# Side-chain swaps in a minibinder against an FMN reductase-like protein

Target, an NADPH-dependent FMN reductase-like domain-containing protein: MKIVAFGASNSSTSINKALASYAANQIDGAEVKVLDLNDYQVPMFSEDTEKEIGQAEGAKAFLADLEQADAIIVSFAEHNGSYTAAYKNLFDWSTRIERNVFQEKPVVYLATSPGPGGAQTVLAAATGSAPYFGAKVKASLSVPSFYDNFDLEAGTFRNAEIEQQLKQAVGEISATAVIA

Starting minibinder, 93 residues: QDEMVQEYQDELEERLQEYAERYQQYDPEDELGAALRRVFARNAAAEMNAFLQFARDRGAEDAEDVYQEMFDAFEAAVGPEGGEQLRQFAAQQ

Computed backbone of the complex, before any changes:
Amino acid sequence: MKIVAFGASNSSTSINKALASYAANQIDGAEVKVLDLNDYQVPMFSEDTEKEIGQAEGAKAFLADLEQADAIIVSFAEHNGSYTAAYKNLFDWSTRIERNVFQEKPVVYLATSPGPGGAQTVLAAATGSAPYFGAKVKASLSVPSFYDNFDLEAGTFRNAEIEQQLKQAVGEISATAVIA
Amino acid sequence: QDEMVQEYQDELEERLQEYAERYQQYDPEDELGAALRRVFARNAAAEMNAFLQFARDRGAEDAEDVYQEMFDAFEAAVGPEGGEQLRQFAAQQ
């Protein structure tokens, strides 16, 4: 089973990338590819730029990498109650190529933040819009207070209850991938 | 009676032409191009299957014939490899 995972952020120290990577690696037997949004450079989206360049090369590569997946895990970073500018811009360019960005694939949506909010606002927005963009959301989970709950150096959770919730969430992908 | 089925069919046929055009823009010998071809064919198949279900649910007796015509039109535009890809993705869903 091929899993593509990414944090919806372009930060080099993204806690959401770390969470998405951890989540994907909890699926036994999965072949995991962790994406870095910095690999999908696109200009700021505008209709004038689209008229000049057509389909953005970074968005083509992003869609192609998602196509390789049997399932997708995204952890959303939240900026000002919404998506990060980096993710939203790449997503907007991608929808100009194909609106069903997630290609009717099973997804697990995560979100985390350093504070107690756990990026719940962007998680709700992403989950609510998922059907319009071809994402079959199997589970969603907000992880508040990331540094209190996850040890980046060890690559493991400090909180067993949240870790169990995470494993249950990603287990929804494994359940659908097992031959009936 | 079947005005909604006909409107859906007309809109889907336009979208299938767009899928076929996008499919042809990409080189199948290139790994990126082959992947994007699969993206377009998979999504086209998904939309065709949704149409077939919608048309059947509304009692359209020609639903299957229209569905098969859509496969034929896509294959005519993109060639036999693309037509086979579309049929394979439609069967998998």

The site comprised a target helix bearing Lys60, Ala64 and Glu67, nearby Gln55, and a stretch from Ile97 to Lys105 that included the acidic Glu98. The binder met it mainly with its second helix, assisted by the first helix and the connecting loop. All structures and outcomes here were computer predictions, not experimental measurements. Each variant was compared with its parent, the best design up to that point.

## Ala35→Glu, Val39→Ser and Asn43→Val

On the binder's second helix, Ala35 lay against target Ala64, Val39 against target Glu67, Glu98 and Gln103, and Asn43 hydrogen-bonded to Glu98. Together the swaps were predicted to impair binding severely, and no reliable placement emerged. An acid near Glu67 or the loss of valine's nonpolar surface could have contributed, but neither was isolated.

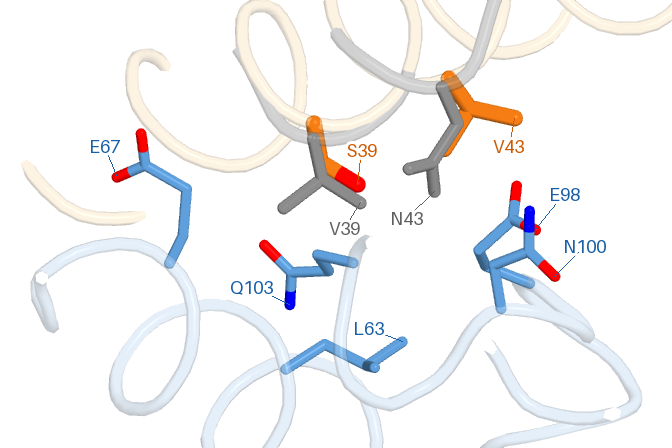
Asn43→Val and Val39→Ser laid onto the parent's pose near target Glu67, Glu98 and Gln103, with old side chains gray, new ones orange and target residues blue. These views use one predicted model apiece and draw its polar contacts as dashes; the text follows the consensus of the predictions, so the two can differ.

## Asn43→Asp

This swap changed only the binder amide that hydrogen-bonded to target Glu98. Predicted binding was far weaker, with no dependable pose. Aspartate has nearly asparagine's shape, so repulsion between its carboxylate and Glu98 was the likeliest cause.

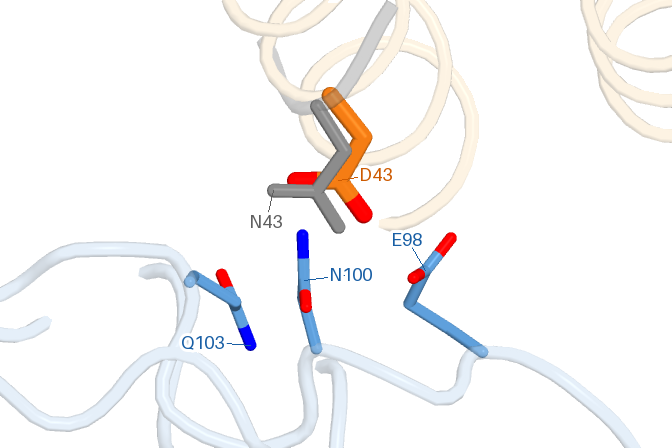
Asn43→Asp laid onto the parent's pose beside target Glu98, Asn100 and Gln103.

## Tyr26→Glu and Phe40→Arg

Tyr26, in the binder's loop, hydrogen-bonded to target Gln55 and leaned on Lys60, while Phe40 covered target Ile97. The calculation strongly disfavored the pair and left the binding mode uncertain. Both swaps traded a ring for a charge, plausibly sacrificing nonpolar packing.

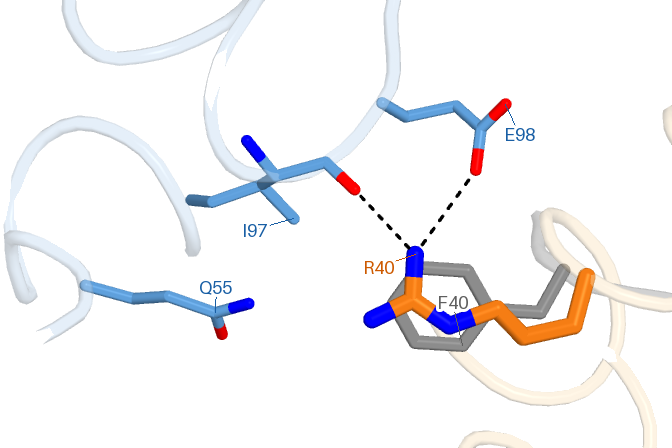
Phe40→Arg with target Gln55, Ile97 and Glu98.

## Tyr26→Asn

Here the binder's tyrosine alone was replaced, at its contact with target Gln55 and Lys60. The variant was expected to be a weaker binder and could not be placed with confidence. Asparagine can form hydrogen bonds but probably lacked the reach and broad surface of the ring.

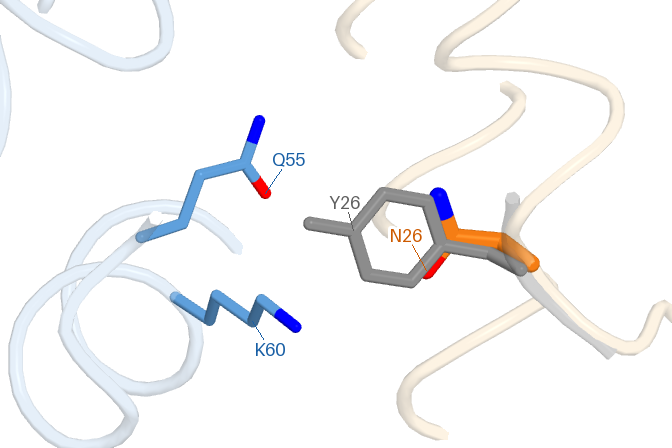
Tyr26→Asn with target Gln55 and Lys60.

## Leu32→Met and Arg42→Tyr

Binder Leu32 touched target Lys60, and binder Arg42 formed a salt bridge with target Glu67 despite the like charge of nearby Lys105. The swaps were predicted to diminish binding greatly, and the pose became unreliable. Losing the salt bridge was a plausible cause, though methionine's part remained unknown.

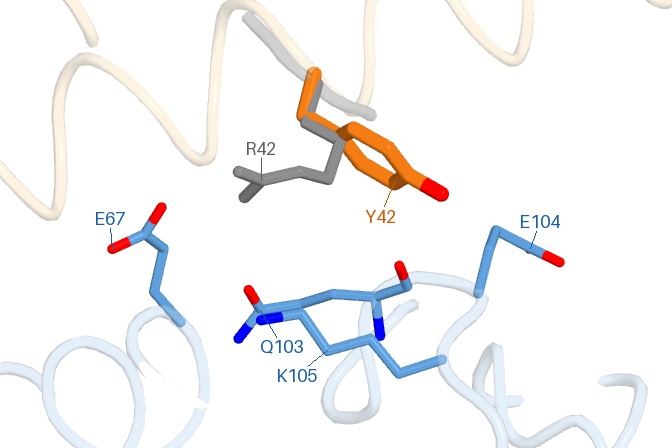
Arg42→Tyr laid onto the parent's pose near target Glu67, Gln103, Glu104 and Lys105.

## Leu16→Asn and Leu32→Arg

Leu16, on the binder's first helix, had no lasting target contact, whereas Leu32 rested on target Lys60. The pair was predicted to improve binding and was carried forward. Arg32 formed a salt bridge with target Glu57 and lay along Lys60, Ala61 and Ala64, while Asn16 still made no steady contact. Binder Ala35 also reached target Glu67, and binder Tyr19 loosened from target Glu98. Arginine's long stem and charged tip appeared to suit this helix, although its effect was not tested alone.

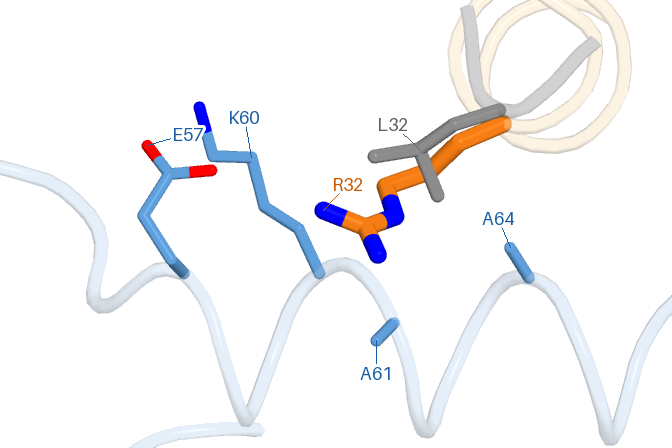
Leu32→Arg with target Glu57, Lys60, Ala61 and Ala64.

## Arg22→Ile

In the new parent, Arg22 of the binder's first helix hydrogen-bonded to the backbone of target Ile97. Predicted binding was much weaker with isoleucine, and no trustworthy arrangement was found. A short, branched side chain perhaps could neither keep that bond nor substitute another contact.

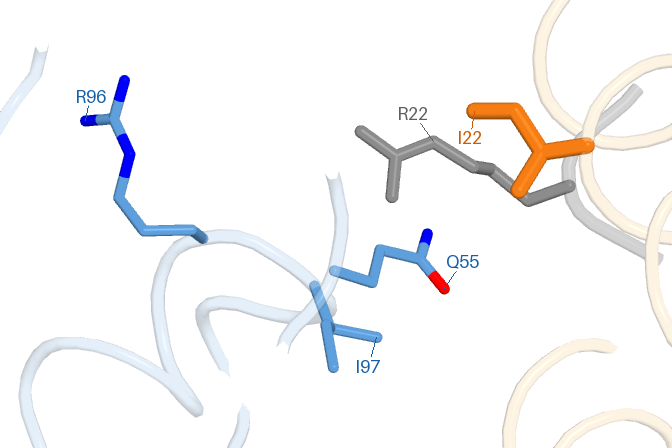
Arg22→Ile laid onto the parent's pose near target Gln55, Arg96 and Ile97.

## Phe40→Tyr

This swap added a hydroxyl to the binder ring that sat against target Ile97 and Glu98. It was disfavored by the calculation. Tyr40 hydrogen-bonded to the Ile97 backbone but lost the ring's packing, and binder Arg22 and Gln25 lost their hydrogen bonds to target Ile97 and Gln55. The new bond apparently cost more than it supplied.

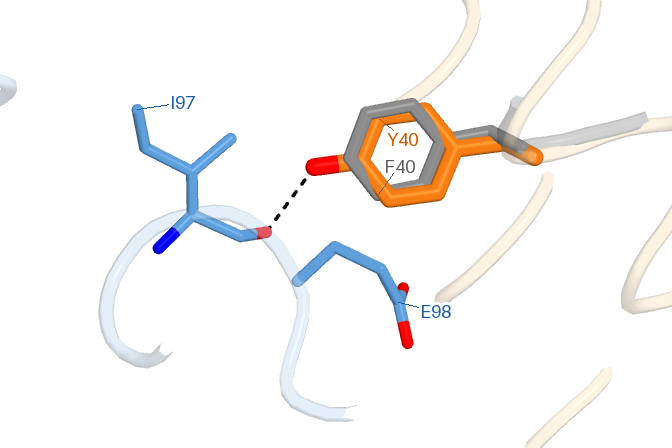
Phe40→Tyr with target Ile97 and Glu98.

## Arg32→Glu, Ala35→Phe and Val39→Met

Binder Arg32 paired with target Glu57, Ala35 fitted against target Ala64 and Glu67, and Val39 met target Glu67, Glu98 and Gln103. This variant was expected to be a far weaker binder, and its position was unresolved. Charge reversal beside Glu57 and crowding by the larger side chains were both possible explanations.

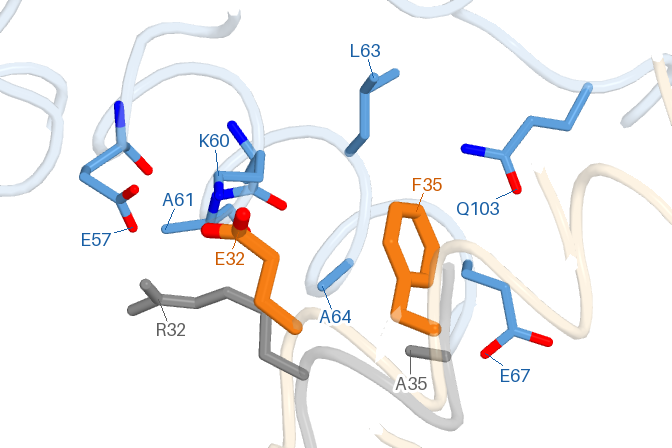
Ala35→Phe and Arg32→Glu laid onto the parent's pose near target Glu57, Lys60, Ala64 and Glu67.

## Arg32→Lys and Leu36→Asn

Both binder residues touched target Lys60, with Arg32 also bridging to Glu57. The swaps were predicted to impair binding sharply, leaving no credible pose. Because lysine kept the positive charge, suspicion fell on the loss of leucine's nonpolar surface, though arginine's particular shape might also have mattered.

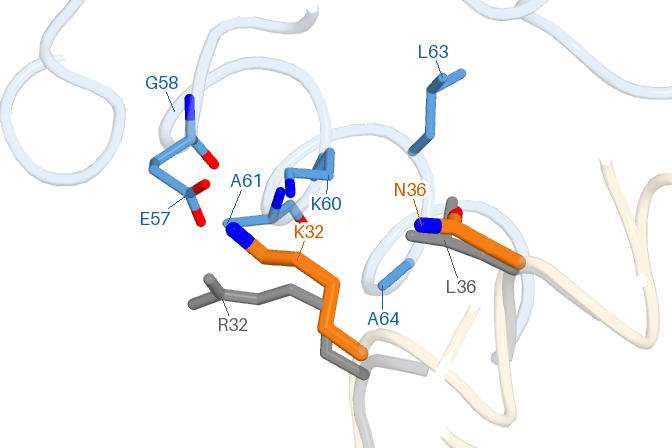
Leu36→Asn and Arg32→Lys laid onto the parent's pose near target Glu57, Lys60, Leu63 and Ala64.

## Tyr19→Arg

Tyr19, on the binder's first helix, only grazed target Glu98 in the parent. Arginine was predicted to boost binding greatly, and this variant became the parent. Arg19 formed a salt bridge with Glu98, which probably explained the gain: a marginal contact had become a complementary charge pair. Binder Arg22 and Arg42 also gained contact with target Gln55 and Lys105, respectively, although binder Arg15 came near the like-charged target Arg99.

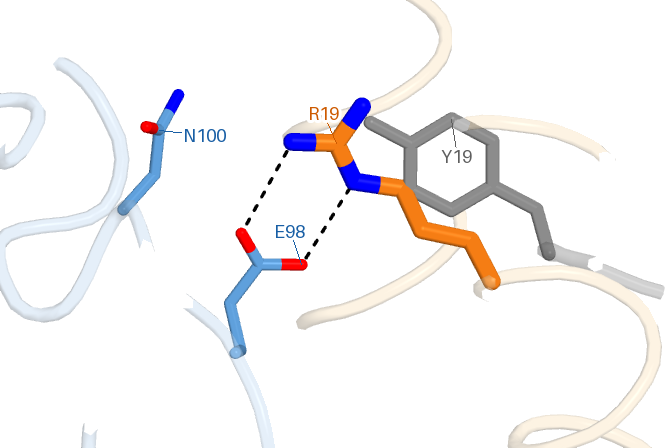
Tyr19→Arg with target Glu98 and Asn100.

## Glu11→Gln, Phe40→Ile and Asn43→Gly

Binder Glu11 had no steady target contact, Phe40 lay on target Ile97, and Asn43 hydrogen-bonded to target Glu98 and the Asn100 backbone. Predicted binding was stronger, and all three swaps were kept. Ile40 maintained the Ile97 contact, Gly43 scarcely touched the target, and Gln11 remained uninvolved. Binder Arg42 and Gln93 gained contacts with target Gln103 and Glu104, respectively. The Arg15–Arg99 approach disappeared, as did binder Arg22's contacts with target Gln55 and the Arg96 backbone. No single swap could be credited, but Asn43's hydrogen bonds were evidently dispensable in this setting.

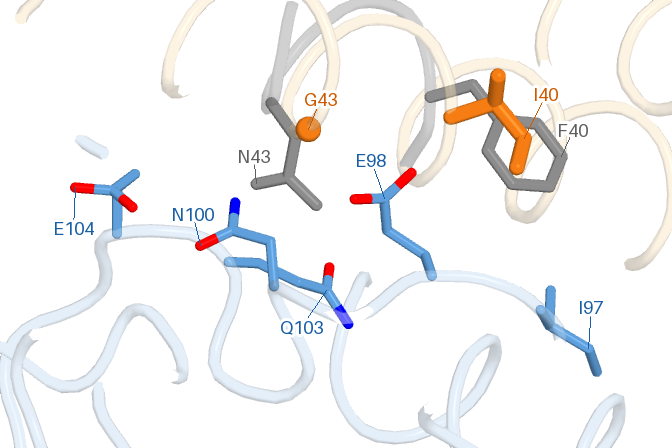
Asn43→Gly and Phe40→Ile with target Ile97, Glu98, Asn100, Gln103 and Glu104.

## Gln92→Asp

Gln92, on the binder's fourth helix, made no persistent contact with the target. Predicted binding was essentially unchanged, and the parent was retained. Asp92 made no steady contact either, consistent with a position outside the interface.

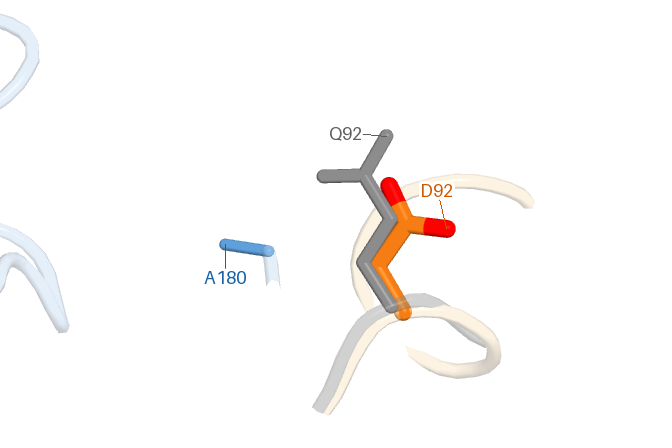
Gln92→Asp with target Ala180.

## Ile40→Thr

Binder Ile40 supplied nonpolar contact with target Ile97. Threonine was predicted to diminish binding. It lost Ile97 and merely brushed Glu98, and binder Gln25 lost its hydrogen bond to target Gln55. New interactions of binder Arg22 with target Glu98 and binder Arg42 with target Gln103 did not compensate, suggesting that position 40 needed a hydrophobic side chain.

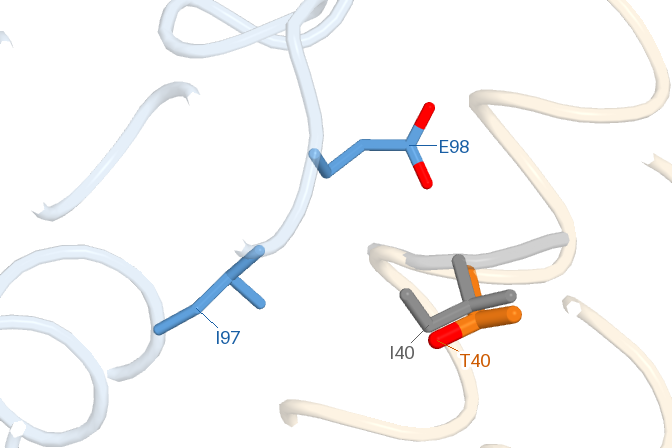
Ile40→Thr with target Ile97 and Glu98.

## Arg19→Gln and Arg38→Met

These binder arginines formed salt bridges with target Glu98 and Glu67, respectively. The calculation disfavored the variant. Gln19 hydrogen-bonded to Glu98 and the Ile97 backbone, and Met38 still lay against Glu67. Binder Glu47 also paired with target Arg99, and binder Arg22 bonded to the target Arg96 backbone. Neutral contacts seemed poor substitutes for the arginines' charges, though the loss could not be apportioned.

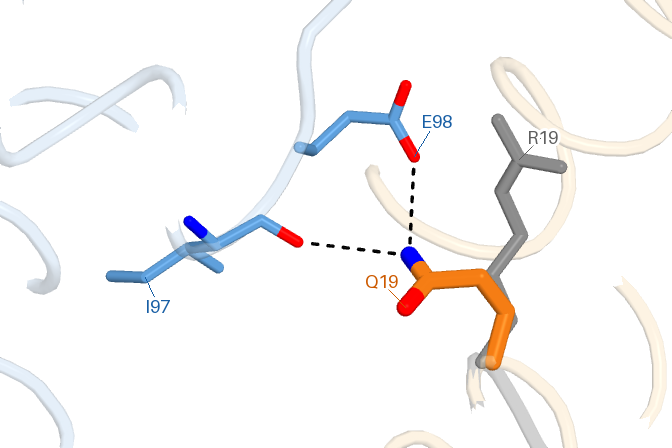
Arg19→Gln with target Ile97 and Glu98.

## Val39→Ile and Gln93→Pro

Binder Val39 nestled among target Leu63, Glu67, Glu98 and Gln103, while the binder's terminal Gln93 touched target Glu104. The variant was expected to be a weaker binder. Ile39 kept valine's partners, but Pro93 lost Glu104. Binder Gln25 and Tyr26 lost some contact with target Gln55, and binder Arg38 its packing against target Glu67, despite small gains elsewhere. Either extra bulk at position 39 or the lost terminal contact might have been responsible.

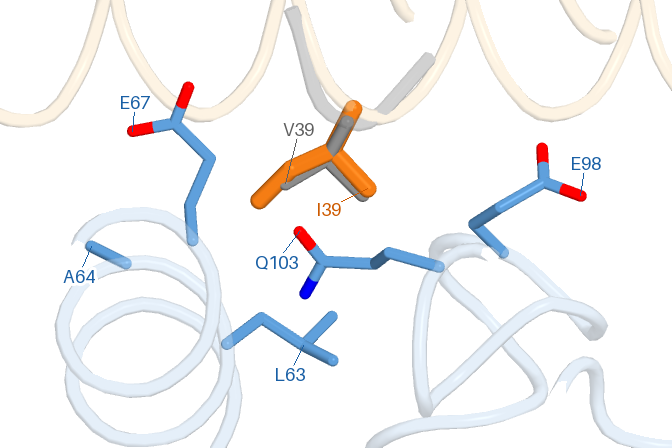
Val39→Ile with target Leu63, Ala64, Glu67, Glu98 and Gln103.

## Arg22→Tyr

Binder Arg22 still hydrogen-bonded to the backbone of target Ile97. With tyrosine, predicted binding was about the same, and the swap was not adopted. Tyr22 rested against Ile97, while binder Gln25 and Gln93 lost their contacts with target Gln55 and Glu104. The ring may have replaced the bond with packing that isoleucine could not provide, although isoleucine had been tried in an earlier parent.

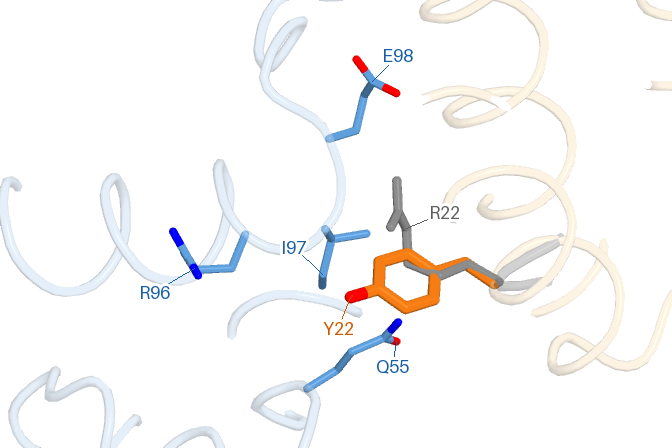
Arg22→Tyr with target Gln55, Arg96, Ile97 and Glu98.

## The resulting design and what the target favored

The best design overall: QDEMVQEYQDQLEERNQERAERYQQYDPEDERGAALRRVIARGAAAEMNAFLQFARDRGAEDAEDVYQEMFDAFEAAVGPEGGEQLRQFAAQQ

It carried Glu11→Gln, Leu16→Asn, Tyr19→Arg, Leu32→Arg, Phe40→Ile and Asn43→Gly. Its interface was modelled with confidence, and its predicted binding was far stronger than that of the starting design.

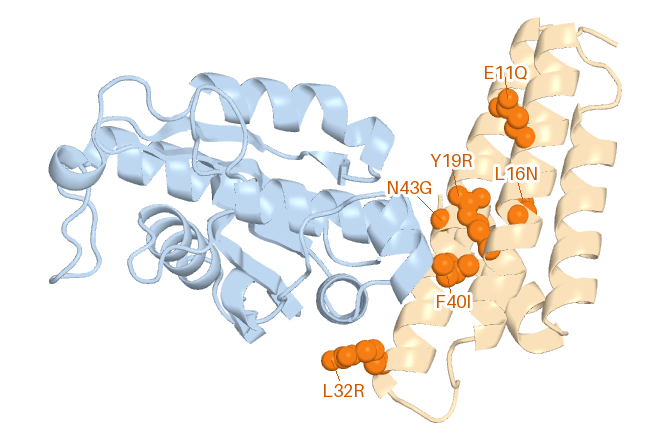
The final complex, with the target pale blue, the binder pale orange and side chains that differ from the start as orange spheres.

The predictions favored positive charge facing the target's glutamates: binder Arg19 at Glu98, the best-supported single gain, and Arg38 and Arg42 at Glu67. Arginine was also favored at binder position 32, on less direct evidence, since it was never tested alone and in the final complex touched target Ala61 without the Glu57 salt bridge.

Among these charges, the calculations favored nonpolar binder residues: small Ala35 against target Ala64, Leu36 against Lys60, Val39 beside Leu63, and isoleucine or phenylalanine at 40 against Ile97. Binder position 26 favored tyrosine at target Gln55, and position 22 accepted arginine or tyrosine at Ile97. Choices to avoid were an acid at binder position 43 beside target Glu98, polar residues at 40, isoleucine at 22 and short side chains at 26. Combinations that removed the salt bridges or altered positions 35, 36 or 39 were also disfavored.